User: The target is bacterial integration host factor subunit alpha.

Target sequence: MTLTKADLIQQVYKKHEGLTKAQATESVEAFLRISKDALISGSDLLLSGFGKFNVKDKSSRRGRNPQTGDELTLEARRVVTFKPSGILRDKINA

Starting minibinder: GEIIEIIFKFDLPGGPKTFKLKLSKDNAKESLKKFLKEVKKSPNKIIKEAVAISLSFVILVFSEDEAEELFEIIKDFLN

Structure prediction before any mutation:
């Protein structure tokens, strides 16, 4: 199973009697927005049993190509780091 | 354009292993395909699944547009 927005919405809808599909959609979108906000603020996001995400924004800066010596610009970027939980690591190494 | 770099850090029996993926709007599909080729060299099925799930989550969380083509590439990788 791939982790798509539609798959998440379908699972929320199927698992929760009394929700409409529109309500399931709103819940998934709220979860994604809350996850984004937490990560952007510098908090770790822990998905229990799976892993931990952290985000850092890197600003633009100058550097040099070590092979040619030419000046280059290191573009601003968002760096997301994932580390598996202990449970997932144990499964990987089993 | 906007650049997202994704770093996967695994503690494997042979030592730590890091996979890095850099996505920009102009080269996201090519970069993703190349990255997944490198991950496929790992014989560990759980690493492949963990990469696919965590990558999909990052795309879902940070994408302001639908990334259908990227999800199709990830789906094909799992097959």
């Amino acid at each position: 199973m791939t982790l798509t927005k539609a798959d998440l919405i379908q699972q929320v809808y199927k698992k929760h009697e009394g929700l409409t599909k529109a309500q399931a959609t709103e819940s998934v979108e709220a979860f994604l927005r809350i996850s984004k906000d937490a990560l952007i603020s510098g908090s770790d996001l822990l998905l229990s049993g799976f892993g931990k995400f952290n985000v850092k924004d890197k600003s633009s800066r100058r550097g040099r190509n070590p092979q040619t010596g030419d000046e280059l610009t290191l573009e601003a970027r968002r760096v997301v780091t994932f580390k598996p939980s202990g449970i997932l690591r144990d499964k990987i190494n089993a | 354009g906007e650049i997202i770099e994704i770093i996967f850090k695994f503690d494997l029996p042979g030592g730590p292993k890091t996979f890095k993926l850099k996505l920009s709007k102009d080269n996201a599909k090519e970069s993703l395909k190349k990255f997944l080729k490198e991950v496929k060299k790992s014989p560990n099925k759980i690493i492949k699944e963990a990469v696919a799930i965590s990558l999909s989550f990052v795309i879902l969380v940070f994408s302001e547009d639908e990334a259908e083509e990227l999800f199709e590439i990830i789906k094909d990788f799992l097959n």

Reply: All structures and mutation effects here come from computation, not from experimental measurement.

User: What does K9E+I46L+A50T do to the binder?

Reply: Binder K9 lies against target T81 and pairs backbones with F82, I46 meets target K91 and I92, and A50 grazes target F50 and L88. The predicted effect is negative. E9 and L46 keep their partners, while T50 presses against target F50, F82 and L88. A larger, polar side chain may suit that hydrophobic patch poorly, though its effect is not isolated.

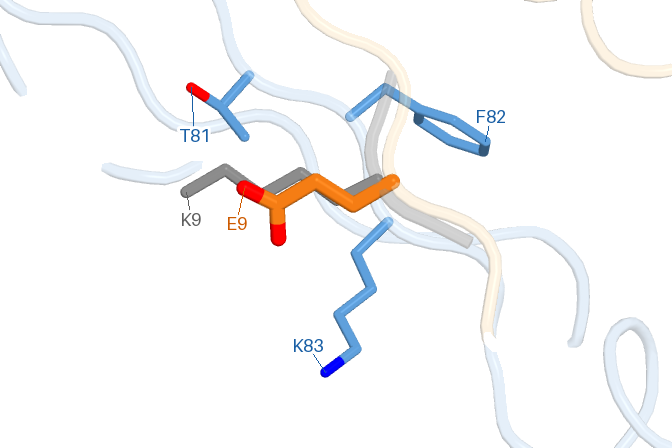
K9E beside target T81, F82 and K83, with the old side chain gray, the new one orange and target residues blue. Dashes in these pictures mark polar contacts in a single prediction; the text goes by what most predictions agree on, which may be fewer bonds.

User: And P13K+A28L+V61I?

Reply: Binder P13 touches target N93, V61 touches target S35 and K36, and A28 has no lasting contact. The modelled interface is essentially unchanged, so the start remains the working design. K13 adds hydrogen bonds to target N93, while I61 loses target S35.

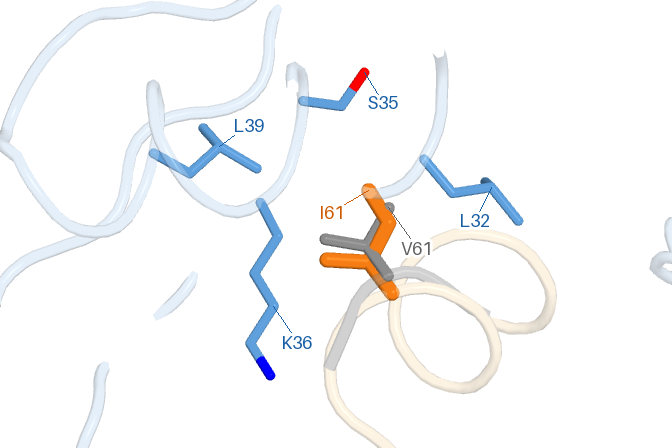
V61I near target L32, S35, K36 and L39.

User: How does E5W+I7Y+N44F fare?

Reply: On the binder's first strand, E5 forms a salt bridge with target R77, and I7 touches target V79. Loop residue N44 hydrogen-bonds to the backbone of target I92. The modelled interface deteriorates. Strand pairing survives and Y7 reaches target T81, but the salt bridge and loop hydrogen bond disappear. The aromatic rings may not repay those losses.

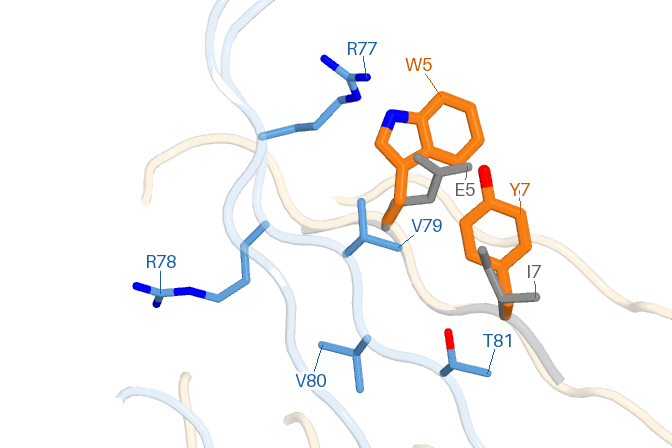
E5W+I7Y along target residues R77 to T81.

User: What about E5W+I46Q?

Reply: Binder E5 pairs with target R77, and I46 rests against target K91 and I92. This candidate is predicted to be severely damaging, with no reliable bound arrangement. Since W5 still allows docking in the previous candidate, suspicion falls on polar Q46 replacing a hydrophobic contact.

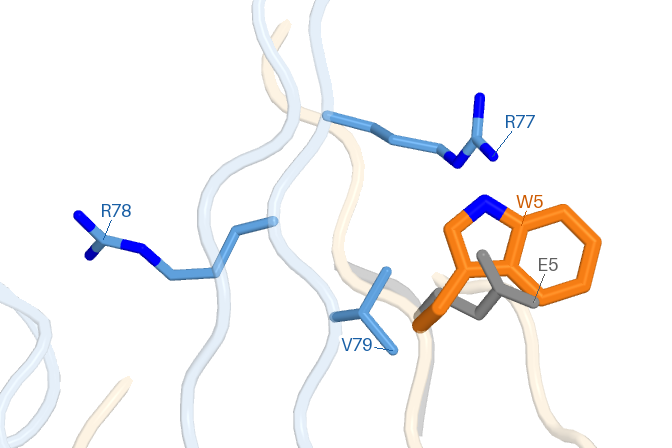
E5W near target R77, R78 and V79.

User: And D11E+P13N+S54Y?

Reply: Binder D11 and P13 contact target N93, while S54, on the second helix, nestles among target F50, F53 and F82. The predicted effect is strongly negative, and the binder cannot be placed with confidence. Tyrosine is plausibly too large for the space between those rings.

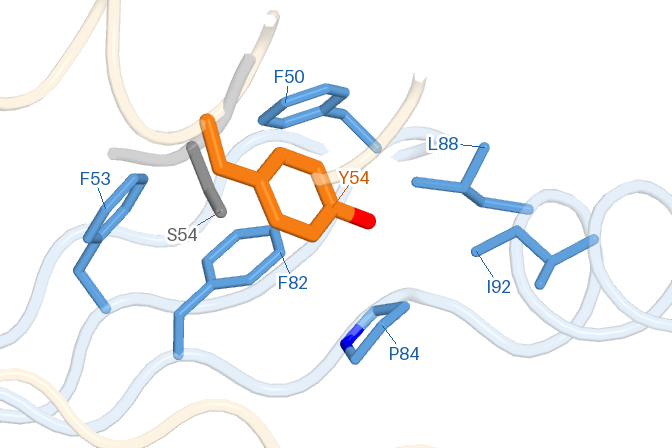
S54Y among target F50, F53 and F82.

User: What happens with K48Q+L60K?

Reply: Binder K48 has no consistent partner, whereas L60 touches target L3, T4, K5 and L32. The modelled interface deteriorates. K60 leaves those residues for target K36, and binder S54 loses target F50 and F82, suggesting that a charge here unsettles the helix's fit.

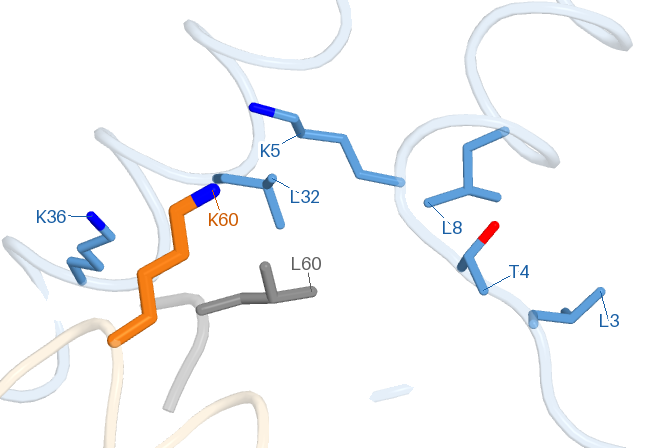
L60K near target L3, K5, L32 and K36.

User: How about K9N+I53L+L60E?

Reply: Binder K9 touches target T81, I53 touches target F50, and L60 sits by target L3, T4, K5 and L32. The combination is predicted to be damaging. N9 loses target T81, and L53 retains target F50. E60 hydrogen-bonds to the backbone of target K5 but loses L3. Partly burying a carboxylate may cost more than that bond returns.

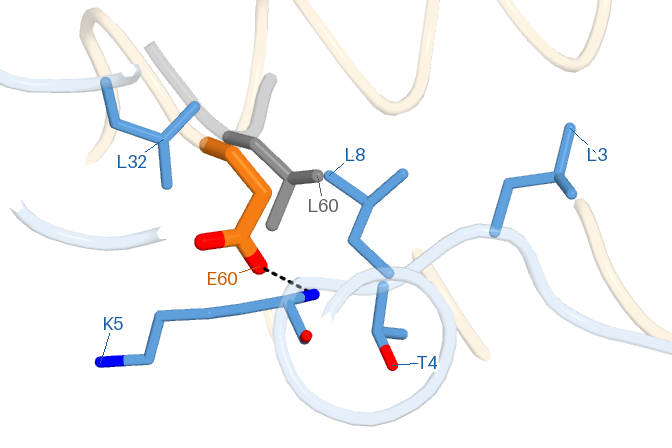
L60E near target L3, T4, K5 and L32.

User: And S54Y+E66Y?

Reply: Binder S54 faces target F50, F53 and F82, while E66 makes no persistent contact. The modelled interface deteriorates sharply, leaving no dependable complex. With S54Y now in different company, crowding at position 54 becomes a likelier explanation.

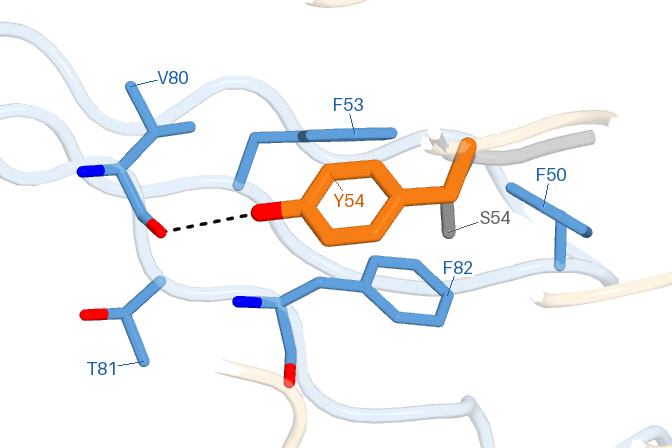
S54Y beside target F50, F53, V80 and F82.

User: What does K9S+I53L do?

Reply: Binder K9 contacts target T81 and F82, and I53 contacts target F50. The predicted effect is strongly negative, with the binder's position unresolved. The contacts do not explain the severity, since L53 still docks alongside N9 and E60.

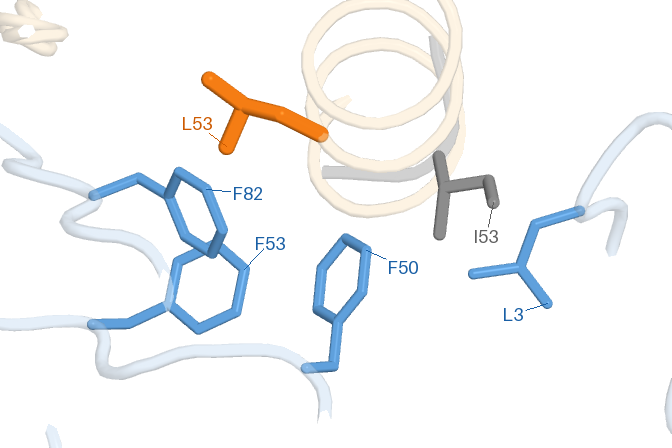
I53L laid onto the earlier design's pose, near target L3, F50, F53 and F82.

User: What about S54Y+L60M?

Reply: Binder S54 sits in the target's phenylalanine cluster, and L60 meets the target's N-terminal segment and L32. This pair is predicted to be highly damaging and yields no trustworthy placement. Every candidate containing Y54 behaves this way, which points to its bulk and leaves methionine's effect unknown.

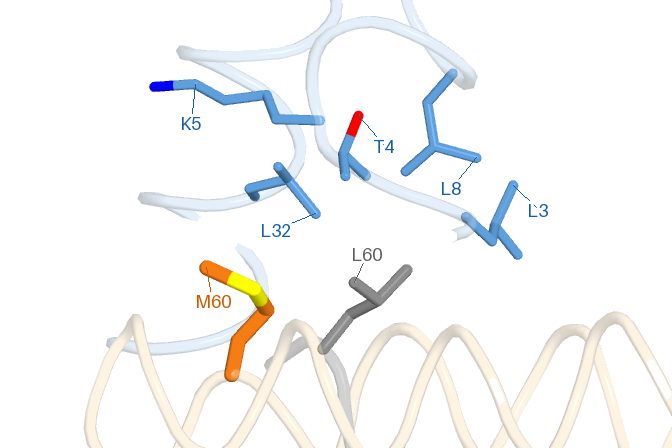
L60M near target L3, T4, K5 and L32.

User: And E5R+D11A?

Reply: Binder E5 forms the salt bridge with target R77, and D11 bonds through its backbone to target N93. The modelled interface deteriorates greatly, and no clear docking emerges. R5 would put a positive charge beside target R77, so repulsion is plausible, although D11A may contribute.

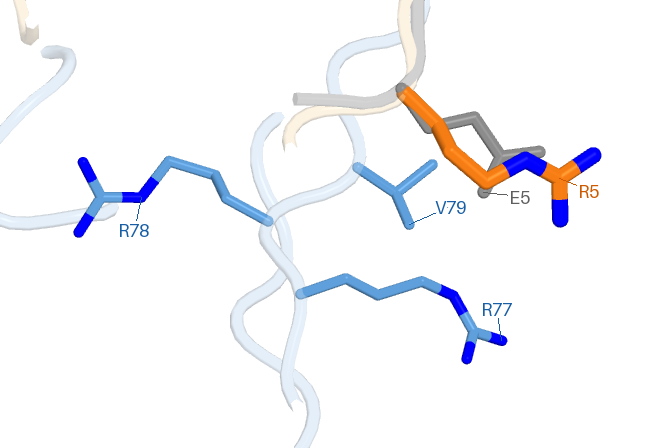
E5R beside target R77, R78 and V79.

User: How does F8L+F62D+E64S fare?

Reply: Binder F8 touches target F82, and E64 lies at the edge of target K36. F62 fills a pocket of target K36, L39, I40, V55, R78 and V80. The predicted effect is strongly negative, without a credible bound structure. Putting a small, charged aspartate into that largely hydrophobic pocket is the likeliest cause.

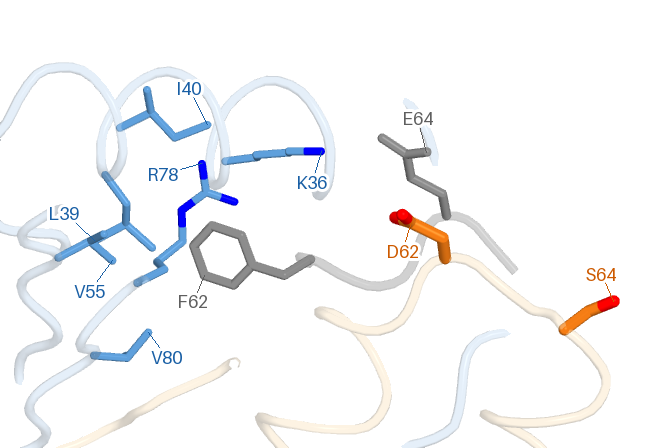
F62D+E64S laid onto the earlier design's pose, near target K36, L39, I40 and V55.

User: What happens with S54A+V58T?

Reply: Binder S54 contacts target F50, F53 and F82, and V58 contacts target F53 and V80. The modelled interface improves, and this candidate becomes the working design. A54 keeps the same aromatic neighbours, while T58 retains only target V80. Alanine probably suits the cluster by staying small without burying a hydroxyl, but neither mutation is tested alone.

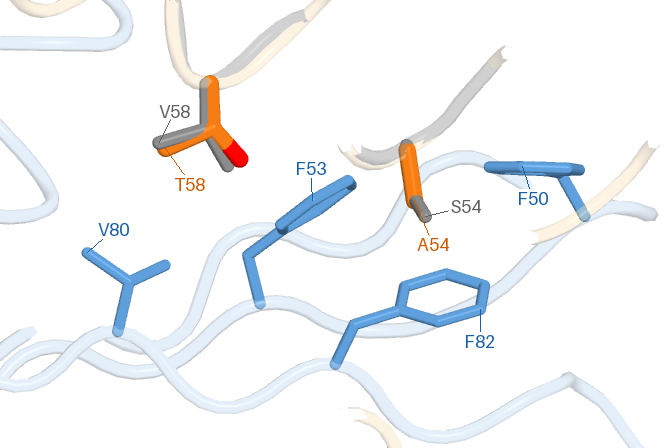
S54A+V58T among target F50, F53, V80 and F82.

User: And I3M+E5I?

Reply: Binder I3 touches target E75 and R77, and E5 pairs with that same arginine. The mutations are predicted to be tolerated, without gain, and are not kept. M3 loses target E75, while I5 lies against target R77 and V79 with backbone pairing intact. The salt bridge seems replaceable, perhaps because isoleucine suits a strand.

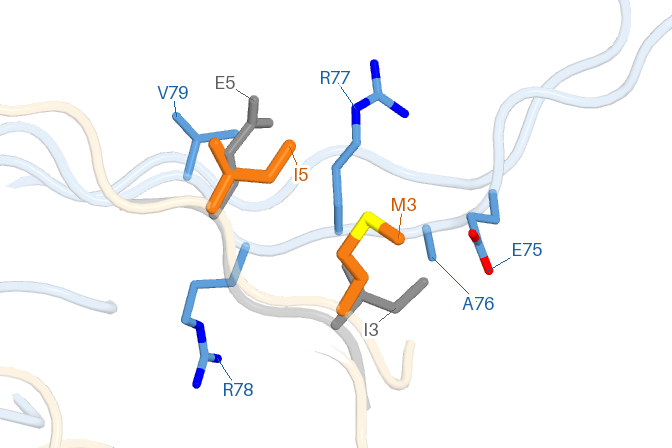
I3M+E5I along target residues E75 to V79.

User: What about I4L+V61L+F71N?

Reply: Binder I4 only brushes target R78 and V80, V61 meets target S35 and K36, and F71 touches target T4. The predicted effect is positive, and all three mutations join the working design. L4 settles against target R78, L61 contacts target L32 and S35, and N71 makes little contact. Binder I53 and S56 gain contacts at the target's N-terminus, including a hydrogen bond from S56 to the backbone of target L3. This adjusted fit may outweigh a lost salt bridge between binder E64 and target K36.

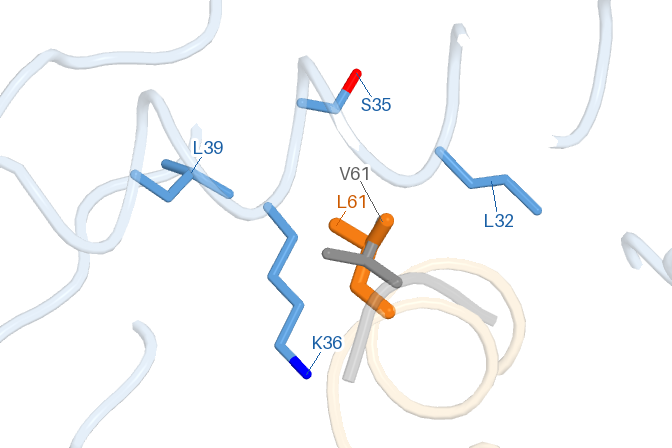
V61L near target L32, S35, K36 and L39.

User: How about P13K+I53N?

Reply: Binder P13 touches target N93, and I53 now reaches target M1, L3 and F50. The predicted effect is neutral, so the working design stands. K13 hydrogen-bonds to target N93, while N53 and S56 lose their hold on target L3. The gains and losses may cancel.

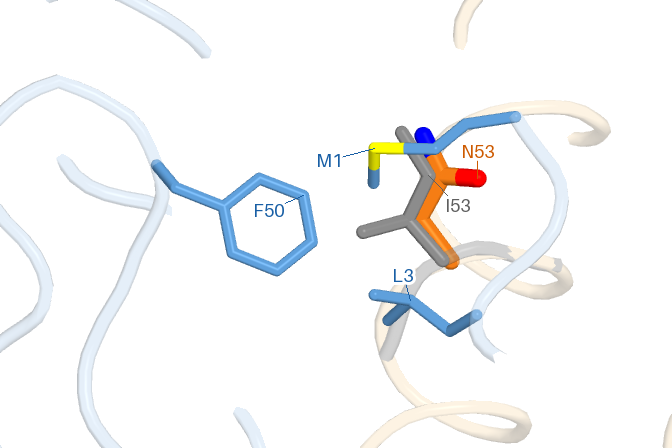
I53N near target M1, L3 and F50.

User: And K9E+A50T+L60E?

Reply: Binder K9 contacts target T81 and F82, A50 skims target F50 and L88, and L60 now touches only target K5. The modelled interface deteriorates. E60 forms a salt bridge with target K36, T50 again presses on target F50, F82 and L88, and binder F57 loses target L3. K9E+A50T and L60E each appear in an earlier unfavorable candidate, so either could be responsible.

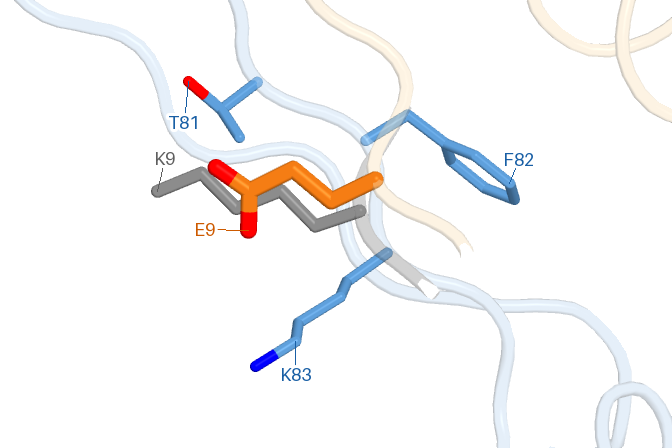
K9E beside target T81, F82 and K83.

User: What does P13K+I46L do?

Reply: Binder P13 meets target N93, and I46 meets target K91 and I92. The pair is predicted to be tolerated, but brings no advance and is not carried forward. K13 again adds hydrogen bonds to target N93, and L46 preserves its contacts. This suggests that the first candidate suffers from K9E or A50T rather than I46L.

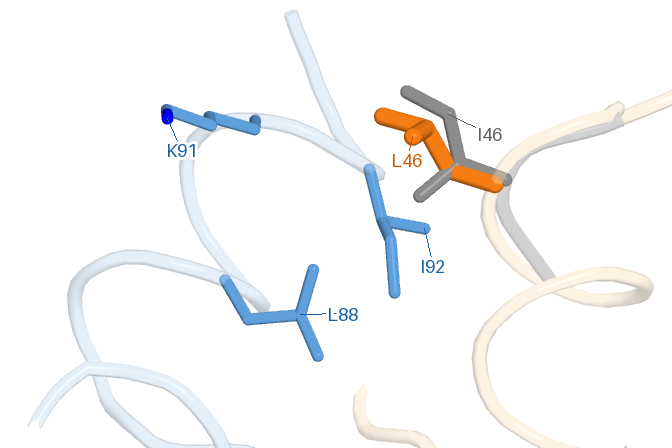
I46L near target L88, K91 and I92.

User: Which design is best overall?

Reply: It is the working design, carrying I4L+S54A+V58T+V61L+F71N, whose interface is confidently modelled and improves on the start.

Final sequence: GEILEIIFKFDLPGGPKTFKLKLSKDNAKESLKKFLKEVKKSPNKIIKEAVAIALSFTILLFSEDEAEELNEIIKDFLN

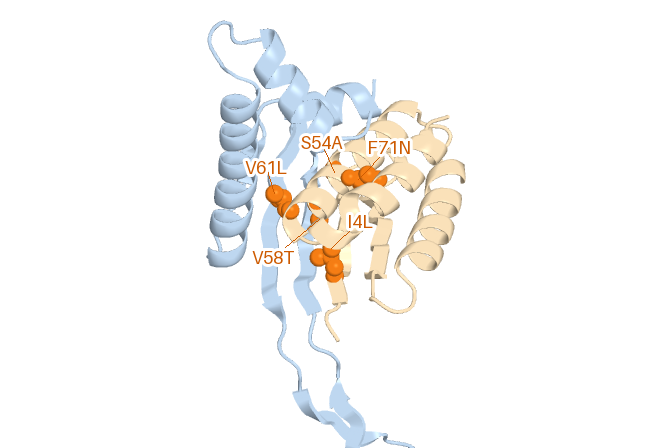
The final complex, with the target pale blue, the binder pale orange and side chains that differ from the start as orange spheres.

User: What does this target want from a binder?

Reply: The predictions favor a binder strand whose positions 3, 5, 7 and 9 pair backbones with target R78, V80 and F82. Glutamate or isoleucine is accommodated at position 5, and lysine remains the best-supported choice at 9.

They also favor a mostly hydrophobic helix face. Binder position 46 takes isoleucine or leucine against target I92, and 54 stays small among the target's phenylalanines. F57 covers target F31, L45, L47 and F53, while F62 fills the pocket around target L39 and V55. Leucines at 60 and 61 complete this face. L4, T58 and N71 belong to favorable combinations, though their separate contributions are unknown.

The predictions argue most consistently against bulk at binder position 54 and charge at 60. Arginine or tryptophan at 5, glutamine at 46, threonine at 50 and aspartate at 62 also look worth avoiding, although each is seen only alongside other mutations.